Shaping a minibinder against CheD

The surface we are covering is mostly loops, with a few strands and stretches of helix alongside, and it mixes exposed backbone with hydrophobic and charged side chains. It belongs to the probable chemoreceptor glutamine deamidase CheD, and our binder is a helical protein of 90 residues.

Here is the target: MSEIRYVRKPEKMKTMGLGSCVGVVVYHQSSGIAGMAHIMLPDSALSRVRPFSPGKYADTAVPELIHVLSDLHGLPLNGLKAKMAGGAEMFKSFSNAQAGSIGKRNVDAVHRQLNQFGIPVVAEDTGDSYGRTIEFDPESGTLMIQTILHGKLLI

And here is the starting binder: DDFFYISEEDLRRLKKRFKSSDDKKEVLFEAFKKYAKAFDFDVNDFRDLVDDVDDDDLARMYNDNLPFEGFSSRFSSLFSIFIDRILRRR

Predicted structure:
């Protein structure tokens, strides 16, 4: 199964280990249905190996999230919203790479994909240099972000 | 097994091995090789990427007082960095 998860209220979804990875949630508030992907890489076209898990690439996971919510759950596209977190730069020894930060590239790629579908990002906590754990509550629409050094944030 | 999938249970086992090992770079090398097995790349390039992890970054991965979250986010970042670098070389 892909790295994409789906829940209905009152169940919540959690993913941990967000360093340079981006956790993206697409949800429909009134129905309490949501999907979440844990994005590791921005672009599946860089791989010469056929993607084994489309849920790990921004350009395959975001379309799949939206397809499942809109087509299989019958949710109108204009009722979908997104929240996202992660995309940190965790390692100094790799911070000067000519390709730029993988975390920032992941954030930018998720934004591009959501924008192509007209899905607004209504809240985000991305970048910086610290790890995040997130939990999404589809009943409230709240994304809880937990960090070791910077406490808990609700968005 | 999913080539990009690392379960929480696998990460907890890896953290334990990383904590107890006298050769932490070898633990990283074996883990990266195991979880990236679908990629066609030179083993020497893969070893070289692990060897480039400096002592400060390696120490940042290990801390008896940090919760598992700290290890998991650091490992997943490094895994993504290495995969991205190898993929971009091709």
């Amino acid at each position: 199964m892909s790295e994409i998860r789906y829940v209905r209220k009152p169940e919540k979804m959690k993913t941990m280990g967000l360093g340079s990875c981006v956790g993206v949630v697409v949800y429909h508030q009134s129905s309490g249905i949501a999907g979440m992907a844990h994005i590791m890489l921005p672009d599946s076209a860089l791989s010469r190996v056929r993607p084994f898990s489309p849920g790990k690439y921004a350009d395959t996971a975001v379309p799949e999230l939206i397809h499942v919510l809109s087509d299989l759950h019958g949710l109108p596209l204009n009722g979908l919203k997104a929240k996202m977190a992660g995309g940190a730069e965790m390692f100094k020894s790799f911070s000067n790479a000519q390709a730029g930060s993988i975390g920032k590239r992941n954030v930018d790629a998720v934004h591009r994909q959501l924008n192509q579908f007209g899905i607004p990002v209504v809240a985000e906590d991305t970048g910086d240099s610290y790890g995040r754990t997130i939990e999404f509550d589809p009943e409230s629409g709240t994304l809880m972000i937990q960090t070791i050094l910077h406490g808990k944030l609700l968005i | 097994d999913d080539f990009f999938y690392i379960s929480e249970e696998d990460l907890r086992r890896l953290k334990k091995r990383f904590k107890s090992s006298d050769d932490k770079k070898e633990v990283l090398f074996e883990a990266f090789k195991k979880y990236a097995k679908a990629f066609d790349f030179d083993v020497n390039d893969f070893r070289d990427l692990v060897d480039d992890v400096d002592d400060d970054d390696l120490a940042r991965m290990y801390n008896d007082n940090l919760p598992f979250e700290g290890f998991s986010s650091r490992f997943s970042s490094l895994f993504s960095i290495f995969i991205d670098r190898i993929l971009r070389r091709r």

Every structure and binding outcome we discuss is predicted by computer, and none is measured. Each mutant is built on the current lead, the best design so far, and compared with it.

We begin with R74Y, in the binder's fifth helix, which is predicted to strengthen binding greatly. The arginine lies against target M90 and F91, and the tyrosine keeps both partners. An aromatic ring plausibly suits that methionine and phenylalanine better than a charged side chain does. Elsewhere, binder F39 gains contact with target P51 and F52, while binder S77 loses a hydrogen bond to the backbone of target S20. This mutant becomes the current lead.

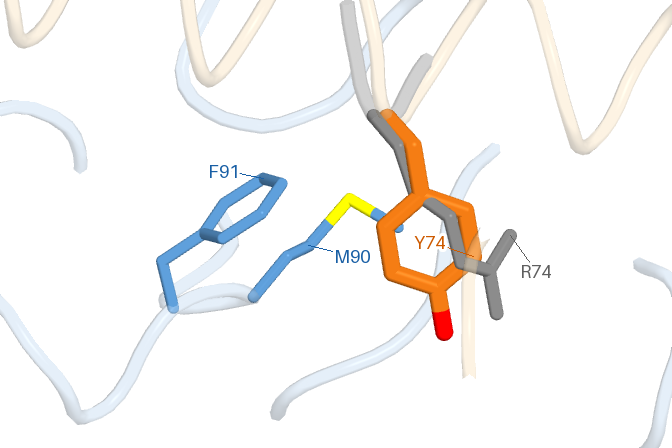
R74Y beside target M90 and F91, with the old side chain in gray, the new one in orange and target residues in blue. Dashes in these pictures mark polar contacts in a single prediction; the description keeps to bonds found in a majority of the models.

Next we pair Y5F, in the binder's opening loop, with Y74W, and the result is a large predicted loss. Position 5 sheds its hydroxyl and moves from target F52 to M40. The tryptophan still meets target M90 and F91, but binder D54 loses its backbone hydrogen bond to target S93. The bigger ring may fit poorly, though either change could be responsible. We keep both tyrosines.

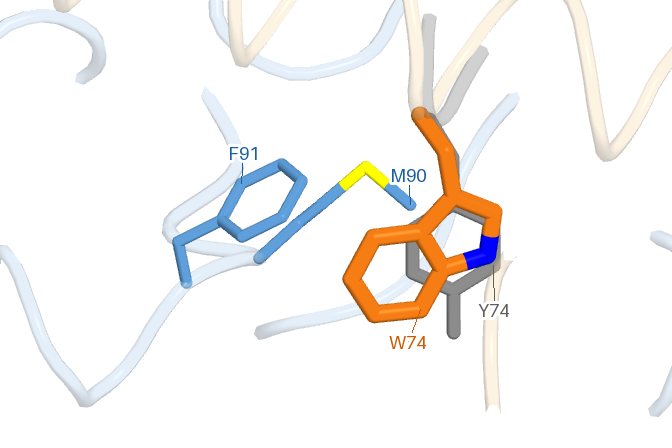
Y74W with target M90 and F91.

F39L, in the second helix, together with S77E, in the fifth, comes out level in the prediction. The leucine gives up the phenylalanine's contacts with target P51 and F52. The glutamate reaches farther than serine and hydrogen-bonds to the backbone of target S20 and M90. A loss and a gain may be cancelling, or neither may matter much. The current lead stays.

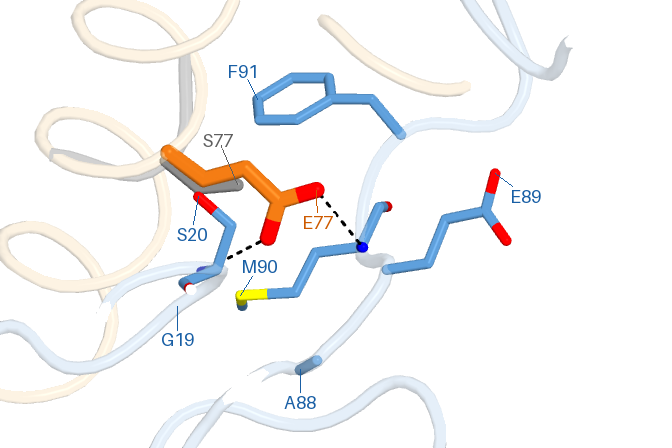
S77E among target G19, S20, E89, M90 and F91.

S73A, also in the fifth helix, is predicted to be tolerated, with no real gain. The serine touches target G17, M90 and G131 and hydrogen-bonds to the backbone of target L18, whereas alanine keeps only G17. Binder S77 recovers its bond to target S20, which may compensate. We retain the serine.

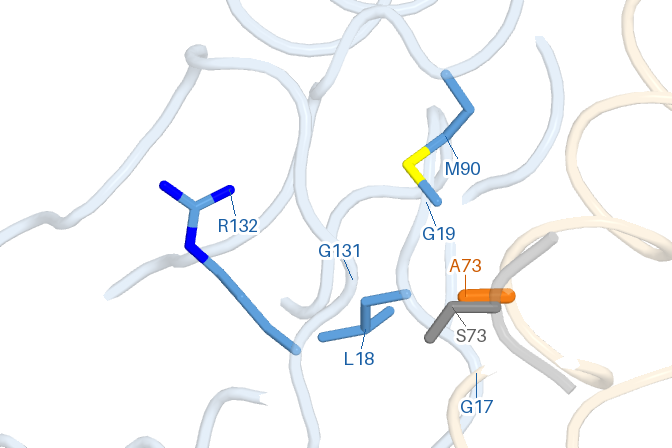
S73A near target G17, L18, M90 and G131.

One position earlier, S72A leaves predicted binding about where it was. The serine's hydrogen bond to the backbone of target G17 disappears, and alanine only grazes that residue. This hydroxyl seems dispensable, but removing it earns nothing, so the change is set aside.

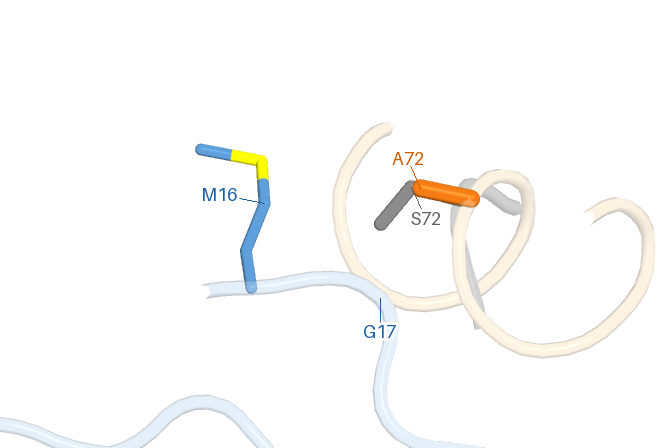
S72A next to target M16 and G17.

With L78M, in the same helix, the binder is less likely to bind, by the model. Both side chains rest on target F91, while binder S73 loses target G131 and binder F79 loses target F52. Perhaps branched leucine holds its place against the ring better than flexible methionine does. Leucine stays.

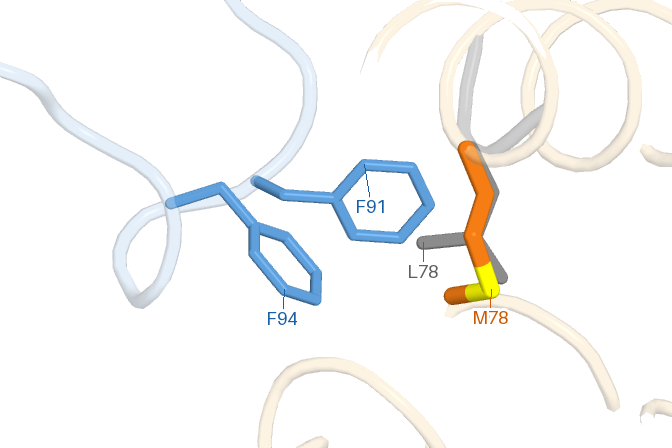
L78M with target F91 and F94.

Now take E8V, in the first helix, with S76A, in the fifth, a pair that makes no appreciable difference to the prediction. The glutamate lies against target M16, which the shorter valine scarcely reaches. Alanine cannot make the serine's hydrogen bond to the backbone of target G17. Again a serine bond appears expendable, and we adopt neither change.

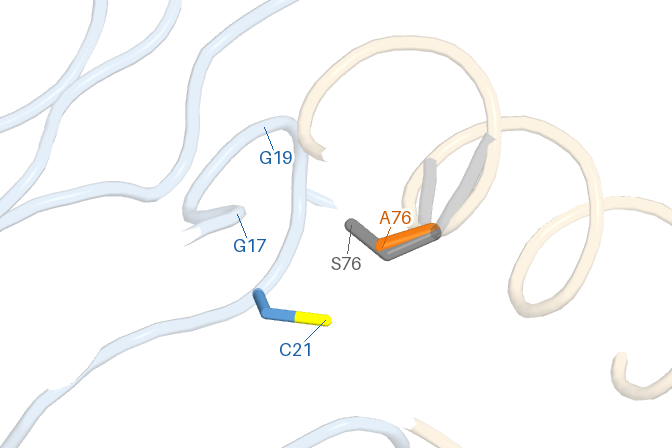
S76A near target G17, G19 and C21.

D2S, in the opening loop, is predicted to be neutral. The aspartate only brushes target M1, T15 and H38, and the serine has no lasting contact at all. In this pose there seems to be little to lose, and the current lead is unchanged.

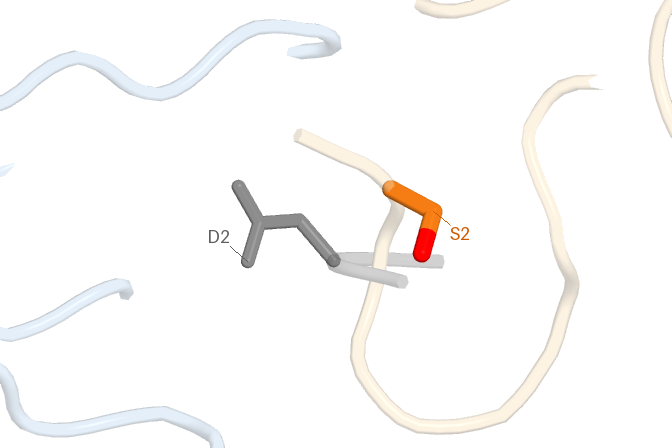
D2S, with the old binder laid onto the new pose and no target residue close enough to draw.

M61W, in the fourth helix, comes out neither ahead nor behind in the prediction. Tryptophan sits on target F91 just as methionine does, while binder F39 shifts from target P51 and F52 to V49. There is apparently room for a large ring here, but no reward for it, so we keep methionine.

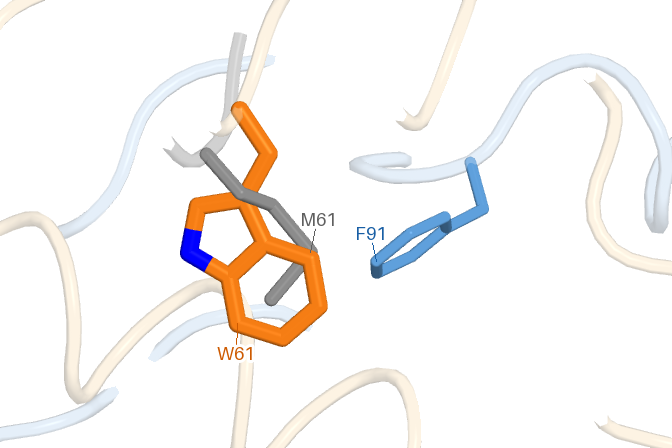
M61W against target F91.

Combining S73E and L87N, both in the fifth helix, is predicted to be severely damaging. The glutamate trades the serine's bond to the backbone of target L18 for one to the backbone of target R132. The asparagine leaves the leucine's contact with target S47, touches target L46 and hydrogen-bonds to target R48. New hydrogen bonds evidently do not guarantee improvement. Crowding a charge into the serine's place could be costly, as could losing the hydrophobic leucine, and we cannot separate the two. Both changes are dropped.

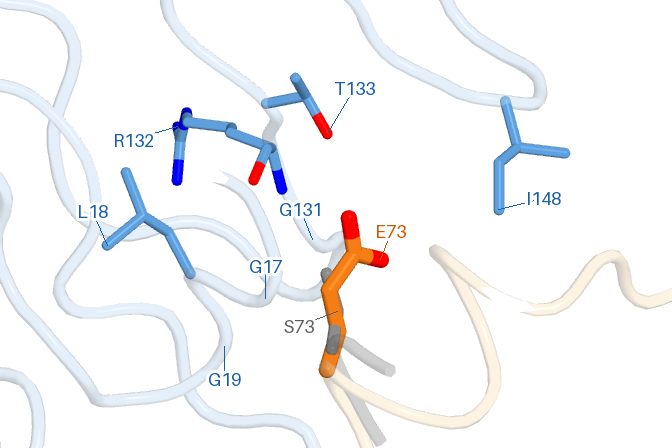
S73E among target G17, L18, G131 and R132.

L78V with R88L, again in the fifth helix, is predicted to weaken binding. Valine still touches target F91, though it has less reach than leucine. Replacing R88 removes a positive charge close to target R105, but also most of the contact with that residue. Since methionine at 78 also falls behind, a preference for leucine there is plausible, although R88L may contribute. We keep neither.

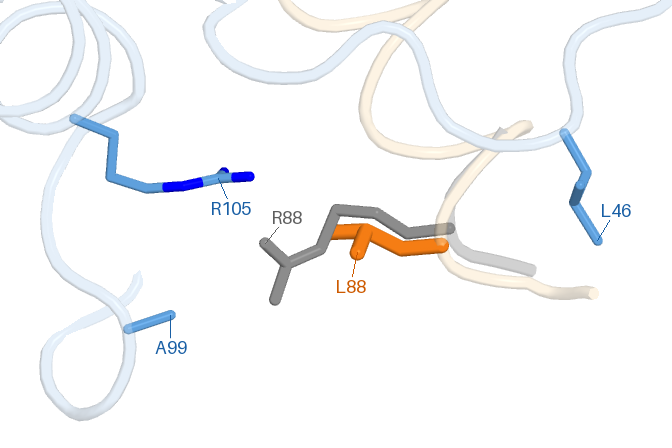
R88L near target L46, A99 and R105.

F4G, in the opening loop, joined with E8R, in the first helix, comes out ahead in the prediction. Glycine gives up the phenylalanine's packing on target M40 and K56, and arginine stays on target M16 as glutamate did. Meanwhile binder D2 gains a backbone hydrogen bond to target H38, binder E69 reaches target M16, and binder L78 regains target F94. Glycine's flexibility may let the loop settle more closely, but neither change is tested alone. Both join Y74 in the new current lead.

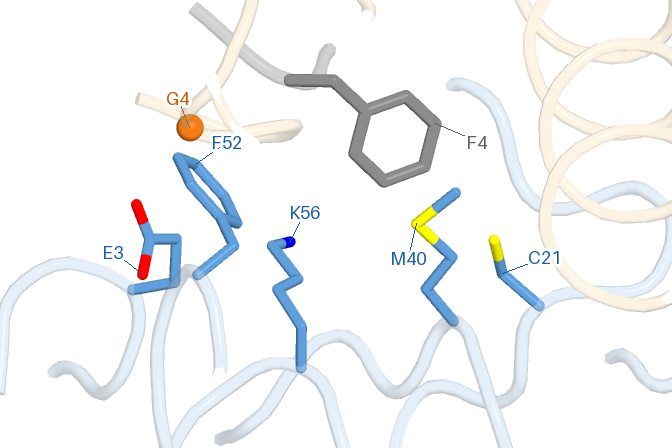
F4G with target E3, M40, F52 and K56.

D40G and R90Q, in the loop after the second helix and at the binder's tail, together give a large predicted loss. Local contacts do not explain it, since position 40 still just skims target V49 and position 90 still meets target R48. Farther along the interface, however, binder D2 loses the hydrogen bonds it makes to target T15, H38 and K56 in the current lead. Both changes are discarded.

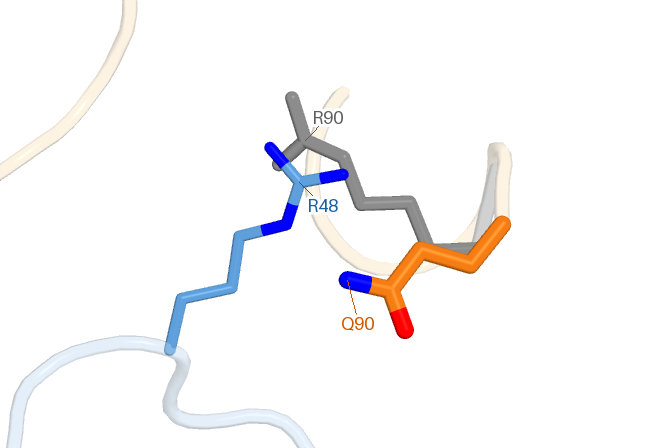
R90Q beside target R48.

F3I, in the opening loop, with S80A, in the fifth helix, is far less likely to bind, by the model. The phenylalanine covers target M16, G17 and H38, and isoleucine no longer reaches G17. Alanine keeps the serine's contact with target M40. The same D2 hydrogen bonds disappear, so the flat ring may help seat the loop, although S80A could share the responsibility. The current lead stands.

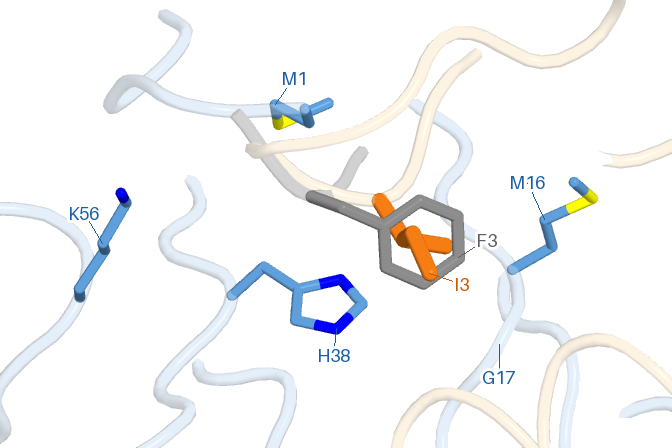
F3I near target M16, G17 and H38.

Y5P, in the opening loop, plus F46L, in the third helix, is predicted to weaken binding sharply. The tyrosine lightly touches target M40 and F52, and the proline presses on M40. Binder F3 picks up target E3, I4 and R5, and D2 again loses those bonds, suggesting that rigid proline redirects the loop. Position 46 has no persistent target contact with either side chain, but the smaller leucine might disturb the binder's own packing. Neither is carried forward.

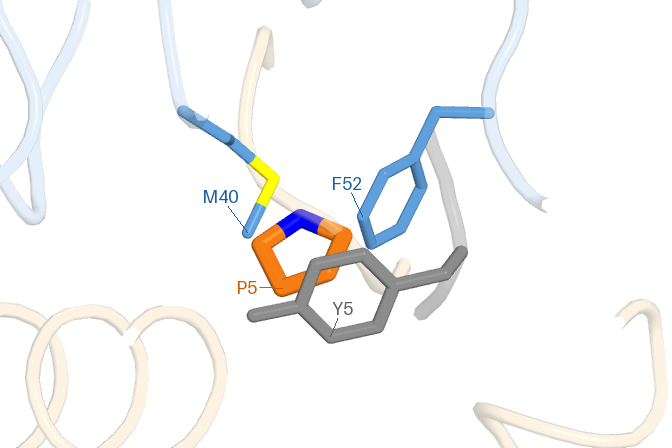
Y5P with target M40 and F52.

Pairing F3I with S73A comes out behind in the prediction. This time isoleucine holds no stable target contact, and binder D2 loses its bond to target H38. Alanine again gives up target M90 and the bond to target L18. Because S73A alone is tolerated in the earlier lead, F3I is the likelier cause, though the background now differs. We take neither change.

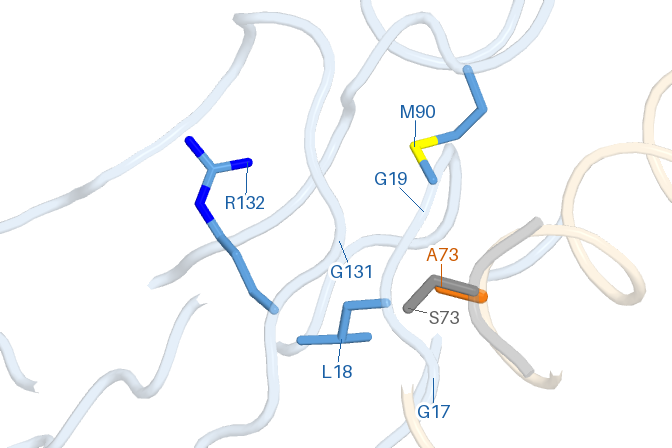
S73A near target G17, L18 and M90.

The best design overall therefore carries F4G, E8R and R74Y. It is predicted to be much more likely to bind than the start, and the model is confident in its interface.

Here is its sequence: DDFGYISREDLRRLKKRFKSSDDKKEVLFEAFKKYAKAFDFDVNDFRDLVDDVDDDDLARMYNDNLPFEGFSSYFSSLFSIFIDRILRRR

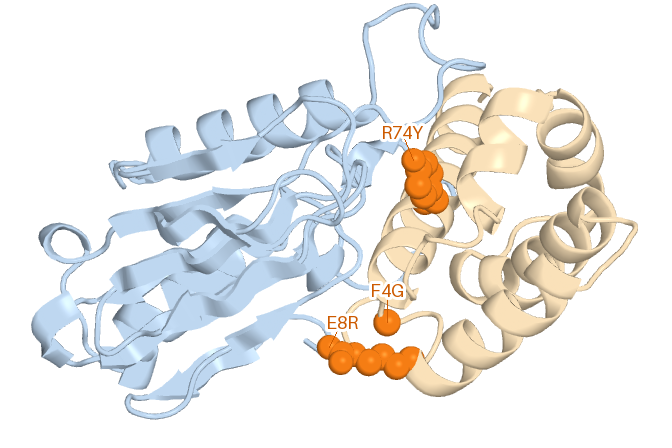
The whole final complex, with the target in pale blue, the binder in pale orange and side chains that differ from the start as orange spheres.

So what does this target want from a binder? The predictions favor hydrophobic cover for target M90, F91 and F94, supplied largely by the binder's fifth helix. Tyrosine at binder position 74 has the clearest support, and leucine is preferred at 78, with binder M61, I81 and F82 completing the patch. Nearby, binder D57 hydrogen-bonds to target S93, and binder D84 forms a salt bridge with target R105, though neither is varied here. The hydroxyls at binder positions 72, 73 and 76 each appear optional, with alanine tolerated.

The predictions also favor an opening loop that lies closely along the target, with phenylalanine at binder position 3 over target M16, G17 and H38, and G4 and R8 taken as a pair. In that pose binder D2 hydrogen-bonds to target T15, M16, H38 and K56, and every mutant that loses some of those bonds falls behind.

What the predictions disfavor most directly is methionine at binder position 78, and probably isoleucine at 3. They also argue against the pairs Y5F with Y74W, S73E with L87N, L78V with R88L, D40G with R90Q, and Y5P with F46L, without telling us which member of each does the harm.